Designing a minibinder for colipase-like protein 2

This site on colipase-like protein 2 poses a mixed chemical problem. Leucine, isoleucine and methionine side chains lie among aspartates, arginines and loops with backbone groups available for hydrogen bonding. A binder has to cover the greasy parts without leaving the polar ones buried and unpaired.

Target sequence: MAAALALVAGILAGAGLPRWSALPHFKKSITDRCFHHSECFSGCCLLDLDSGGAFCAPRARRTMICLPQTKGAVNIICPCRVGLTCISEDLMCSRRCHII

Starting minibinder, 94 residues: SPPLSAEQNISLVRGIFEDHFSDKELREKYFANAAKAIRELRAKGSPIKHLEIEELSPDLHKVYIFYRPPGASGDLVLLMLLRNGNLIIQKIEQ

Computed backbone of the complex, before any changes:
């Protein structure tokens, strides 16, 4: 049927690498300006109140103050690196990253 | 470039509370406590570094304000515990 050949020709002319496989490579590196934590490879978009800008930042290391990923566009304090847990001793202590 | 003013700090912090709280009445109560603390710290010459909100339950929250006292070697944290937007207790932590 003539319609089937036209569809095949159109599909082959537009064929290329799937676009979804390229999307994971668009994440931003440390120090890049960001507006949402999901933009960053680190998963942390940190607002710097001194400058007023938000930037991709590394996740918190062992013993650093941390918080779980919060709702919203930007983090104020980054979550812990993979393999660490964010805990505090009591309600009125800061949370810090510990080895699990 | 010069550091942000207290008013500019408060404007950015309002955005943080808008992102965290959808209920306008509750948001304004929590924000008012943070803004008051920021104004007091800035009046004493302490720049504000970061602010974070931790939800412990729908009606109970911790607010962390990181600041640098004049001449200090590091940042301090003003930790505020709030219930339904009302300050219960606050504490300074290193």
């Amino acid at each position: 049927m003539a319609a089937a050949l036209a569809l095949v020709a159109g599909i082959l002319a537009g064929a290329g690498l799937p676009r979804w496989s390229a999307l994971p490579h668009f994440k931003k590196s440390i120090t890049d300006r960001c507006f949402h934590h999901s933009e960053c490879f680190s998963g942390c978009c940190l607002l710097d109140l001194d400058s007023g800008g938000a930037f991709c930042a590394p996740r918190a290391r062992r013993t650093m103050i941390c918080l779980p990923q919060t709702k919203g566009a930007v983090n104020i304090i980054c979550p812990c690196r993979v393999g660490l847990t964010c805990i505090s001793e009591d309600l009125m202590c800061s949370r810090r990253c510990h080895i699990i | 470039s010069p550091p942000l003013s207290a008013e500019q700090n408060i404007s950015l912090v309002r955005g943080i509370f808008e992102d965290h709280f959808s209920d306008k009445e509750l948001r304004e109560k929590y924000f008012a406590n943070a803004a008051k603390a920021i104004r007091e710290l800035r009046a004493k010459g302490s720049p504000i570094k970061h602010l974070e909100i931790e939800e412990l339950s729908p009606d109970l929250h911790k607010v962390y304000i990181f600041y640098r006292p004049p001449g200090a070697s590091g940042d301090l944290v003003l930790l505020m515990l709030l219930r339904n937007g009302n300050l219960i207790i606050q504490k300074i932590e290193q």

All structures and binding effects here are computed predictions, not experimental measurements. Each mutant is made from the current lead and compared with it, beginning with the starting design. Residues belong to the binder unless marked as the target's.

1. Problem: If we make I48Y/E54W/Y64T, do we lose affinity? Solution: Yes, predicted affinity falls. In the lead's first strand, I48 touches target L49, while E54 lies against target L67 and forms a salt bridge with target R95. Y64, in the second strand, meets target L67 and S94. The mutant cannot be placed reliably on the target. Losing the charge pair is a plausible cost, but any of the three edits could contribute.

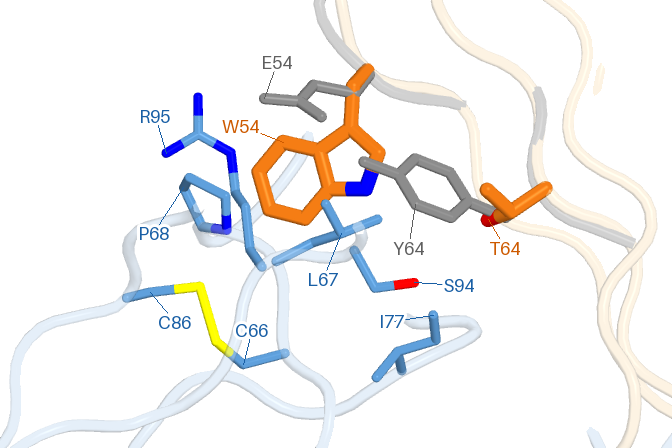
E54W and Y64T overlaid on the lead's pose, with old side chains gray, new ones orange and target residues, including L67, S94 and R95, blue. Here and below, any dashes link polar atoms that lie close in one sampled model; the text counts only contacts that most of the models share.

2. Problem: How does L12Q/I48H rate as a modification? Solution: Very harmful to binding, the prediction says. L12 in the first helix and I48 both rest against target L49. The mutant has no dependable bound model, but putting two polar side chains around a leucine probably spoils a hydrophobic contact.

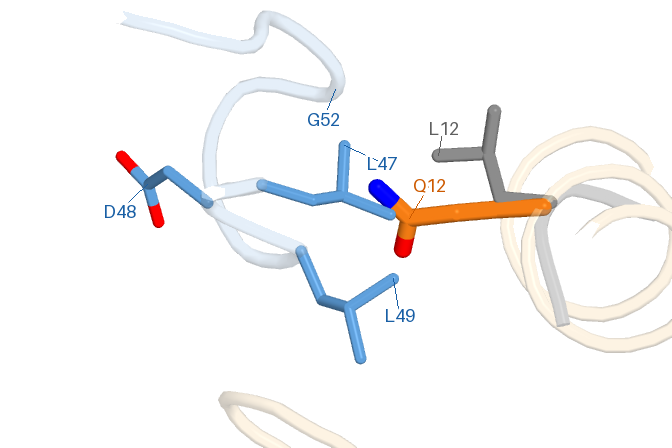
L12Q overlaid on the lead's pose, beside target L47, D48, L49 and G52.

3. Problem: Before E93M goes on the order sheet, does it hurt binding? Solution: Yes, modelled binding suffers badly. E93, in the fourth strand, touches target C93 and hydrogen bonds to both the backbone and side chain of target S94. Where methionine would sit is uncertain, but it lacks the carboxylate that accepts such bonds, which may explain the loss.

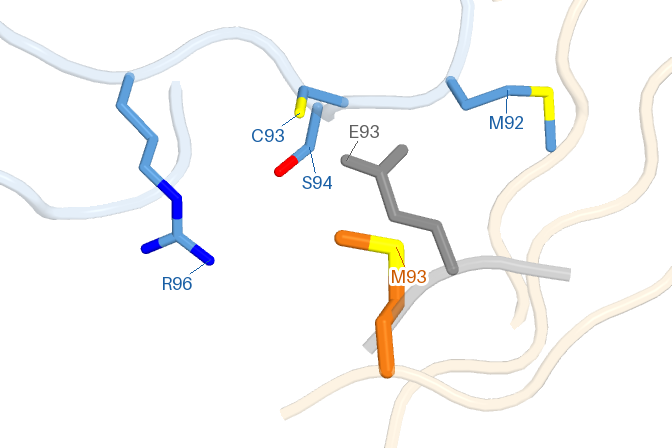
E93M beside target M92, C93, S94 and R96.

4. Problem: Is I16V/E54D/K91D bad news for binding? Solution: Yes, binding is predicted to suffer. In the lead, I16 in the helix contacts target I76, E54 pairs with target R95, and K91 in the fourth strand lies along target M92 and hydrogen bonds to its backbone. All three replacements are shorter and might fall short of these partners, though no trustworthy pose is available to show it.

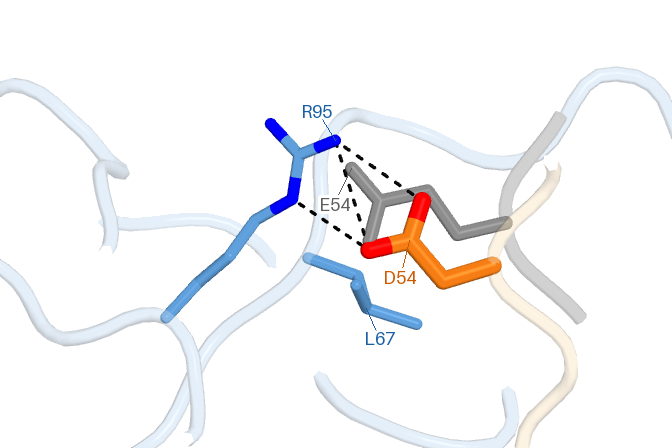
E54D beside target L67 and R95.

5. Problem: What is the expected effect of E54D alone? Solution: It is expected to diminish binding sharply. Aspartate keeps the charge but has one less methylene, suggesting that reach toward target R95 and L67 matters. The new contacts are unresolved, and the old ones do not explain why this edit costs more alone than within mutant 4.

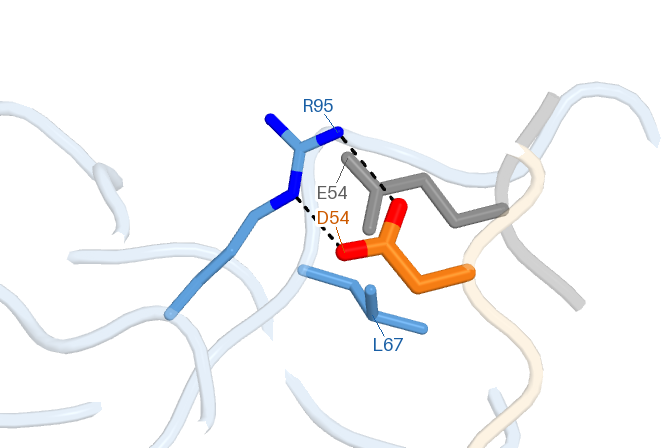
The single edit E54D, with target L67 and R95.

6. Problem: If we make K91E, do we lose affinity? Solution: Yes, computed affinity drops. Lysine can donate a hydrogen bond to the backbone of target M92, whereas glutamate, like the aspartate in mutant 4, normally cannot. That explanation is an inference, since the mutant settles into no convincing pose.

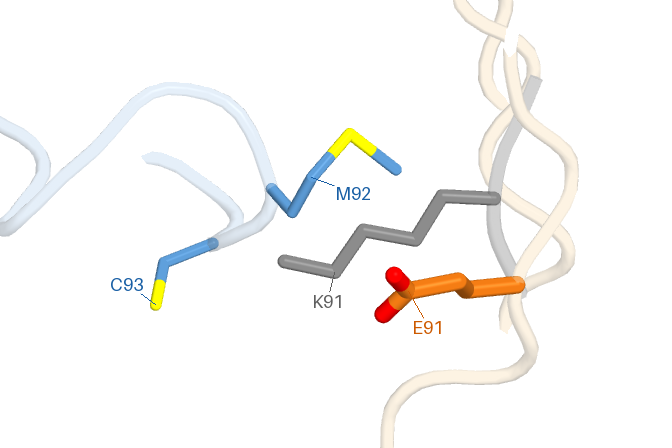
K91E beside target M92 and C93.

7. Problem: How should we rate L51R/E52L/L81Y? Solution: Very harmful to predicted binding. In the first strand, L51 only grazes target L49 and I76, while E52 contacts target L67 and hydrogen bonds to the backbone of target I76 and I77. L81, in the third strand, meets target L91 and M92. Without a reliable model of the new complex, we cannot separate the effects of changed charge, lost hydrogen bonds and added bulk.

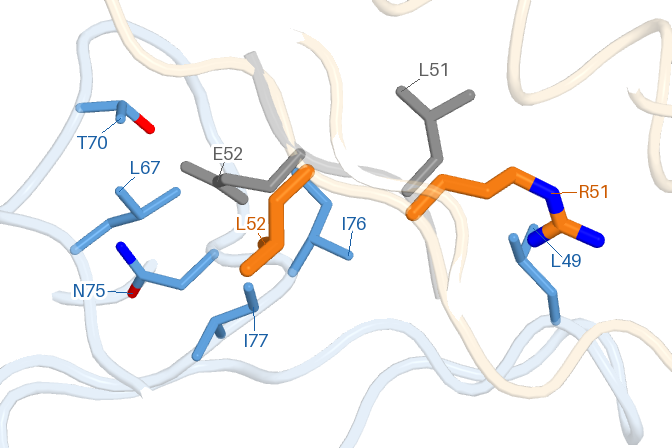
E52L and L51R overlaid on the lead's pose, near target L49, L67, I76 and I77.

8. Problem: Before we order H50W, does it hurt binding? Solution: Yes, binding suffers in the prediction. H50, in the first strand, sits against target L46 and hydrogen bonds to the backbone of target L47. Tryptophan may be too bulky this close to the target's strand, although its placement remains uncertain.

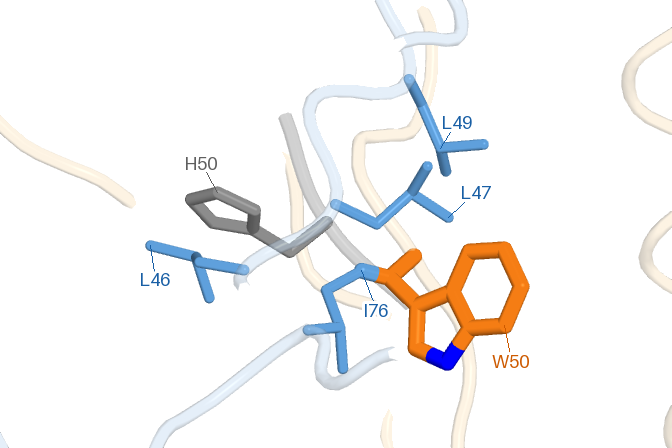
H50W beside target L46, L47, L49 and I76.

9. Problem: Is E52A bad news for binding? Solution: No, good news: predicted binding rises, and this mutant becomes the current lead. Alanine gives up the hydrogen bonds to the backbone of target I76 and I77 and only brushes target L67. Lost contacts alone do not explain a gain. Perhaps stripping water from a glutamate beside these hydrophobic residues costs more than its hydrogen bonds repay.

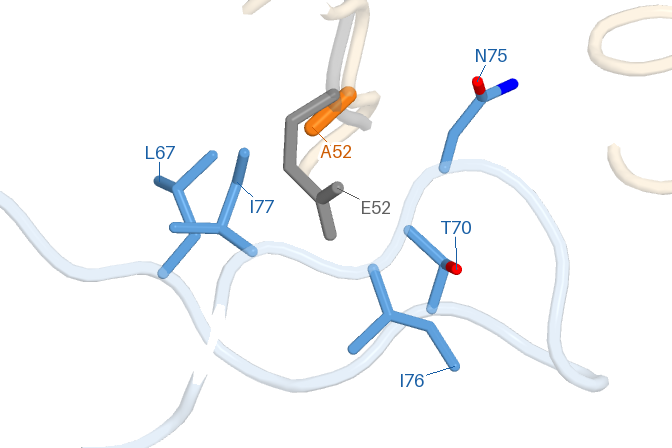
E52A beside target L67, T70, I76 and I77.

10. Problem: What effect should we expect from P47R/H50Q/I89R? Solution: It is expected to enhance binding greatly, and all three edits join E52A in the current lead. In the first strand, P47 hardly reaches target D50, but R47 forms a salt bridge with it. Q50 stays against target L46 while losing the bond to target L47, and R89 in the fourth strand touches target M92 as isoleucine does. Elsewhere, E93 trades its packing against target C93 and S94 for a salt bridge with target R96, and Y64 leaves target L67. The new charge pairs are an attractive explanation, but no edit is tested alone.

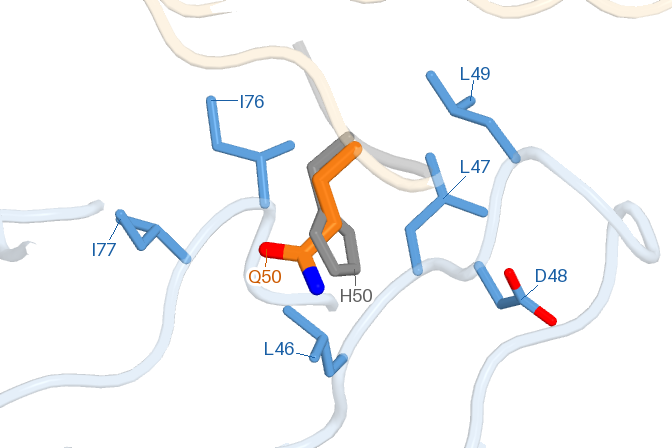
H50Q beside target L46, L47, L49 and I76.

11. Problem: If we make E54Q/K91M, do we lose affinity? Solution: Yes, modelled affinity falls. Q54 still touches target R95 but loses the salt bridge and the contact with target L67. M91 stays against target M92 without the backbone hydrogen bond. Both edits roughly preserve shape while removing charge, so the lost polar interactions probably outweigh gains elsewhere, such as L56 meeting target L91.

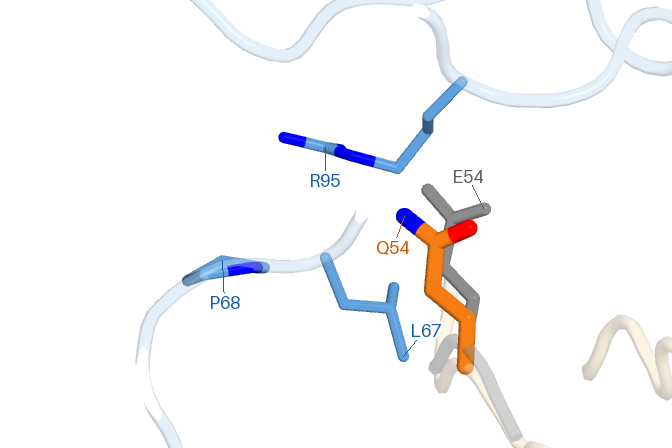
E54Q beside target L67, P68 and R95.

12. Problem: How does A52Q/F66R/E93K rate? Solution: Very harmful, going by predicted binding. Q52 gains hydrogen bonds to the backbone of target P68, I76 and I77. However, F66 in the second strand covers target I65 and I77, and its arginine replacement finds no lasting contact. K93 loses the hydrogen bond to target S94 and the salt bridge with target R96, while K49 loses its bridge to target D50. These losses seem to dominate, consistent with the sensitivity of position 93 in mutant 3.

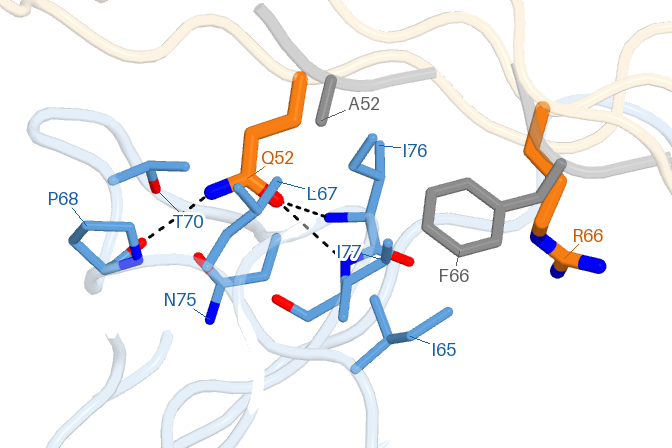
A52Q and F66R near target I65, L67, P68, I76 and I77.

13. Problem: Before L4I/K62E goes on order, does it hurt binding? Solution: No, it is predicted to help, and both edits enter the current lead. In the N-terminal loop, I4 keeps leucine's contacts with target S51 and G52 but drops a backbone hydrogen bond to target D50. In the second strand, K62 bonds to the backbone of target L91 and C93, whereas E62 has no stable partner. Meanwhile L12 reaches target G52, I16 reaches target L47, and Q50 bonds to the backbone of target I76. The binder may be seating itself better, though neither edit can be singled out.

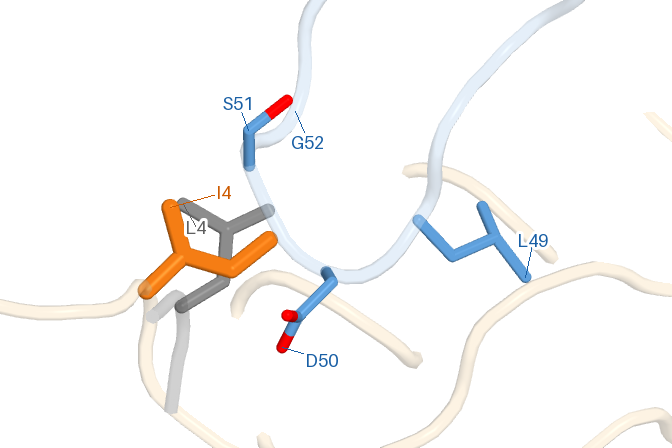
L4I beside target L49, D50, S51 and G52.

14. Problem: Is I48T bad news for binding? Solution: Yes, computed binding suffers severely. T48 keeps the backbone hydrogen bond with target D50 but loses isoleucine's contact with target L49. Other interactions go too, including the salt bridge from K49 to target D50. This single edit suggests that backbone pairing is not enough here without a well-fitting hydrophobic side chain.

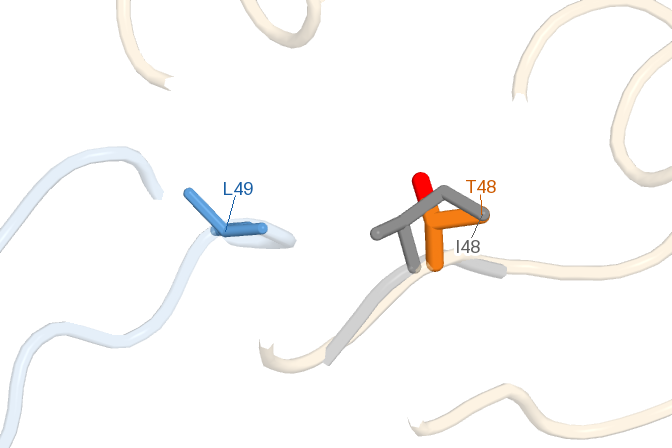
I48T beside target L49.

15. Problem: What is the expected effect of Q50A/E54D? Solution: It is expected to diminish binding greatly. A50 loses glutamine's contact with target L46 and its bond to the backbone of target I76. D54 retains the salt bridge with target R95 but no longer touches target P68, and Y64 and V77 both leave target I65. Either edit could be costly, but together with mutant 5, this suggests that charge alone does not satisfy position 54.

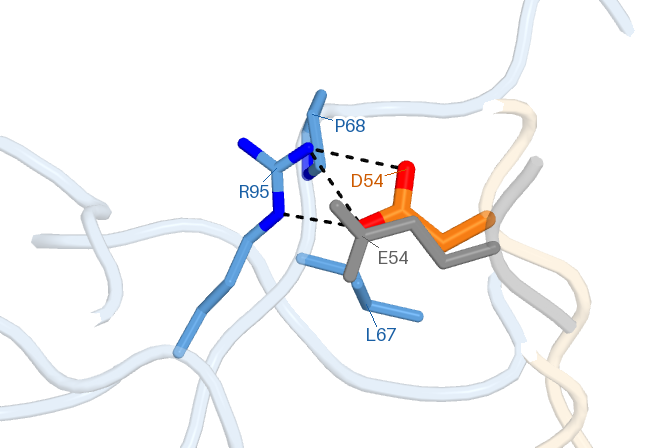
E54D beside target L67, P68 and R95.

16. Problem: If we make I16L/E54K/L81I, do we lose affinity? Solution: Yes, predicted affinity falls steeply. L16 keeps target L47 but loses target I76, and I81 preserves the contact with target M92. K54 puts a positive charge beside target R95 in place of a salt bridge. Repulsion is the likeliest cause, although the edit is not isolated.

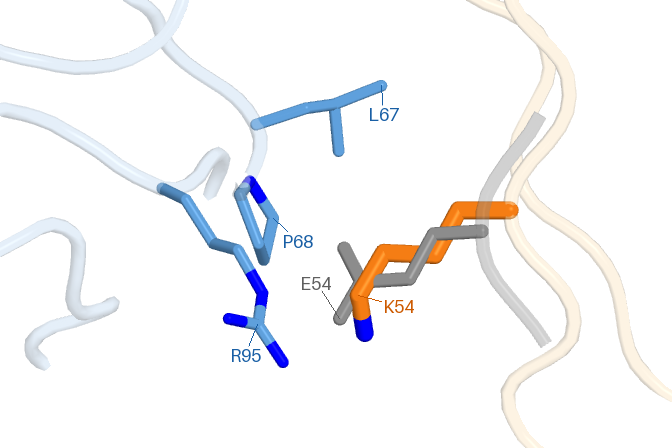
E54K beside target L67, P68 and R95.

The best design overall is mutant 13, which carries L4I/P47R/H50Q/E52A/K62E/I89R. It has a confidently modelled interface and is predicted to bind far better than the start.

Its sequence: SPPISAEQNISLVRGIFEDHFSDKELREKYFANAAKAIRELRAKGSRIKQLAIEELSPDLHEVYIFYRPPGASGDLVLLMLLRNGNLIRQKIEQ

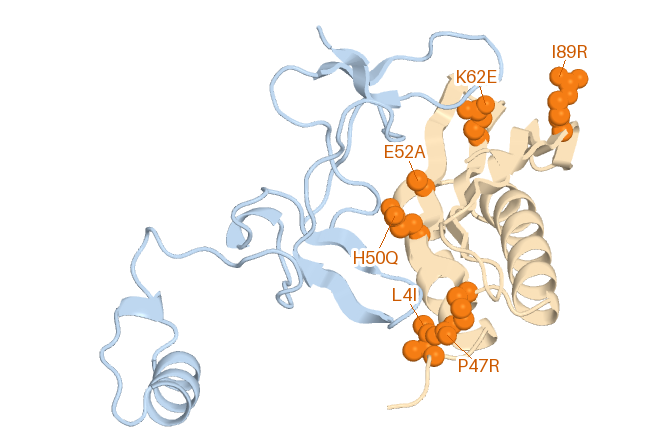
The whole final complex, with the target pale blue, the binder pale orange and the side chains that differ from the start as orange spheres.

So what does this target want? Around target L49, the predictions favor a hydrophobic cluster of L12, V13 and I48, with the clearest evidence for isoleucine at 48. Next to it, the backbones of I48 and K49 pair with the target's, and the positive side chains of R47 and K49 meet target D50. Around target I65, I76 and I77, the favored design offers nonpolar I16 and F66, a small alanine at 52 and a hydrogen-bonding glutamine at 50. Support for I4, R47, Q50, E62 and R89 comes from grouped edits only.

At the target's arginines, the predictions favor two glutamates: E54 for target R95, and E93 for target S94 and R96. They argue against shortening, neutralizing or reversing E54, removing the acid at 93, and placing polar side chains in the cluster around target L49. They also disfavor tryptophan at 50, an acid at 91 and, compared with alanine, glutamate at 52, despite its extra hydrogen bonds.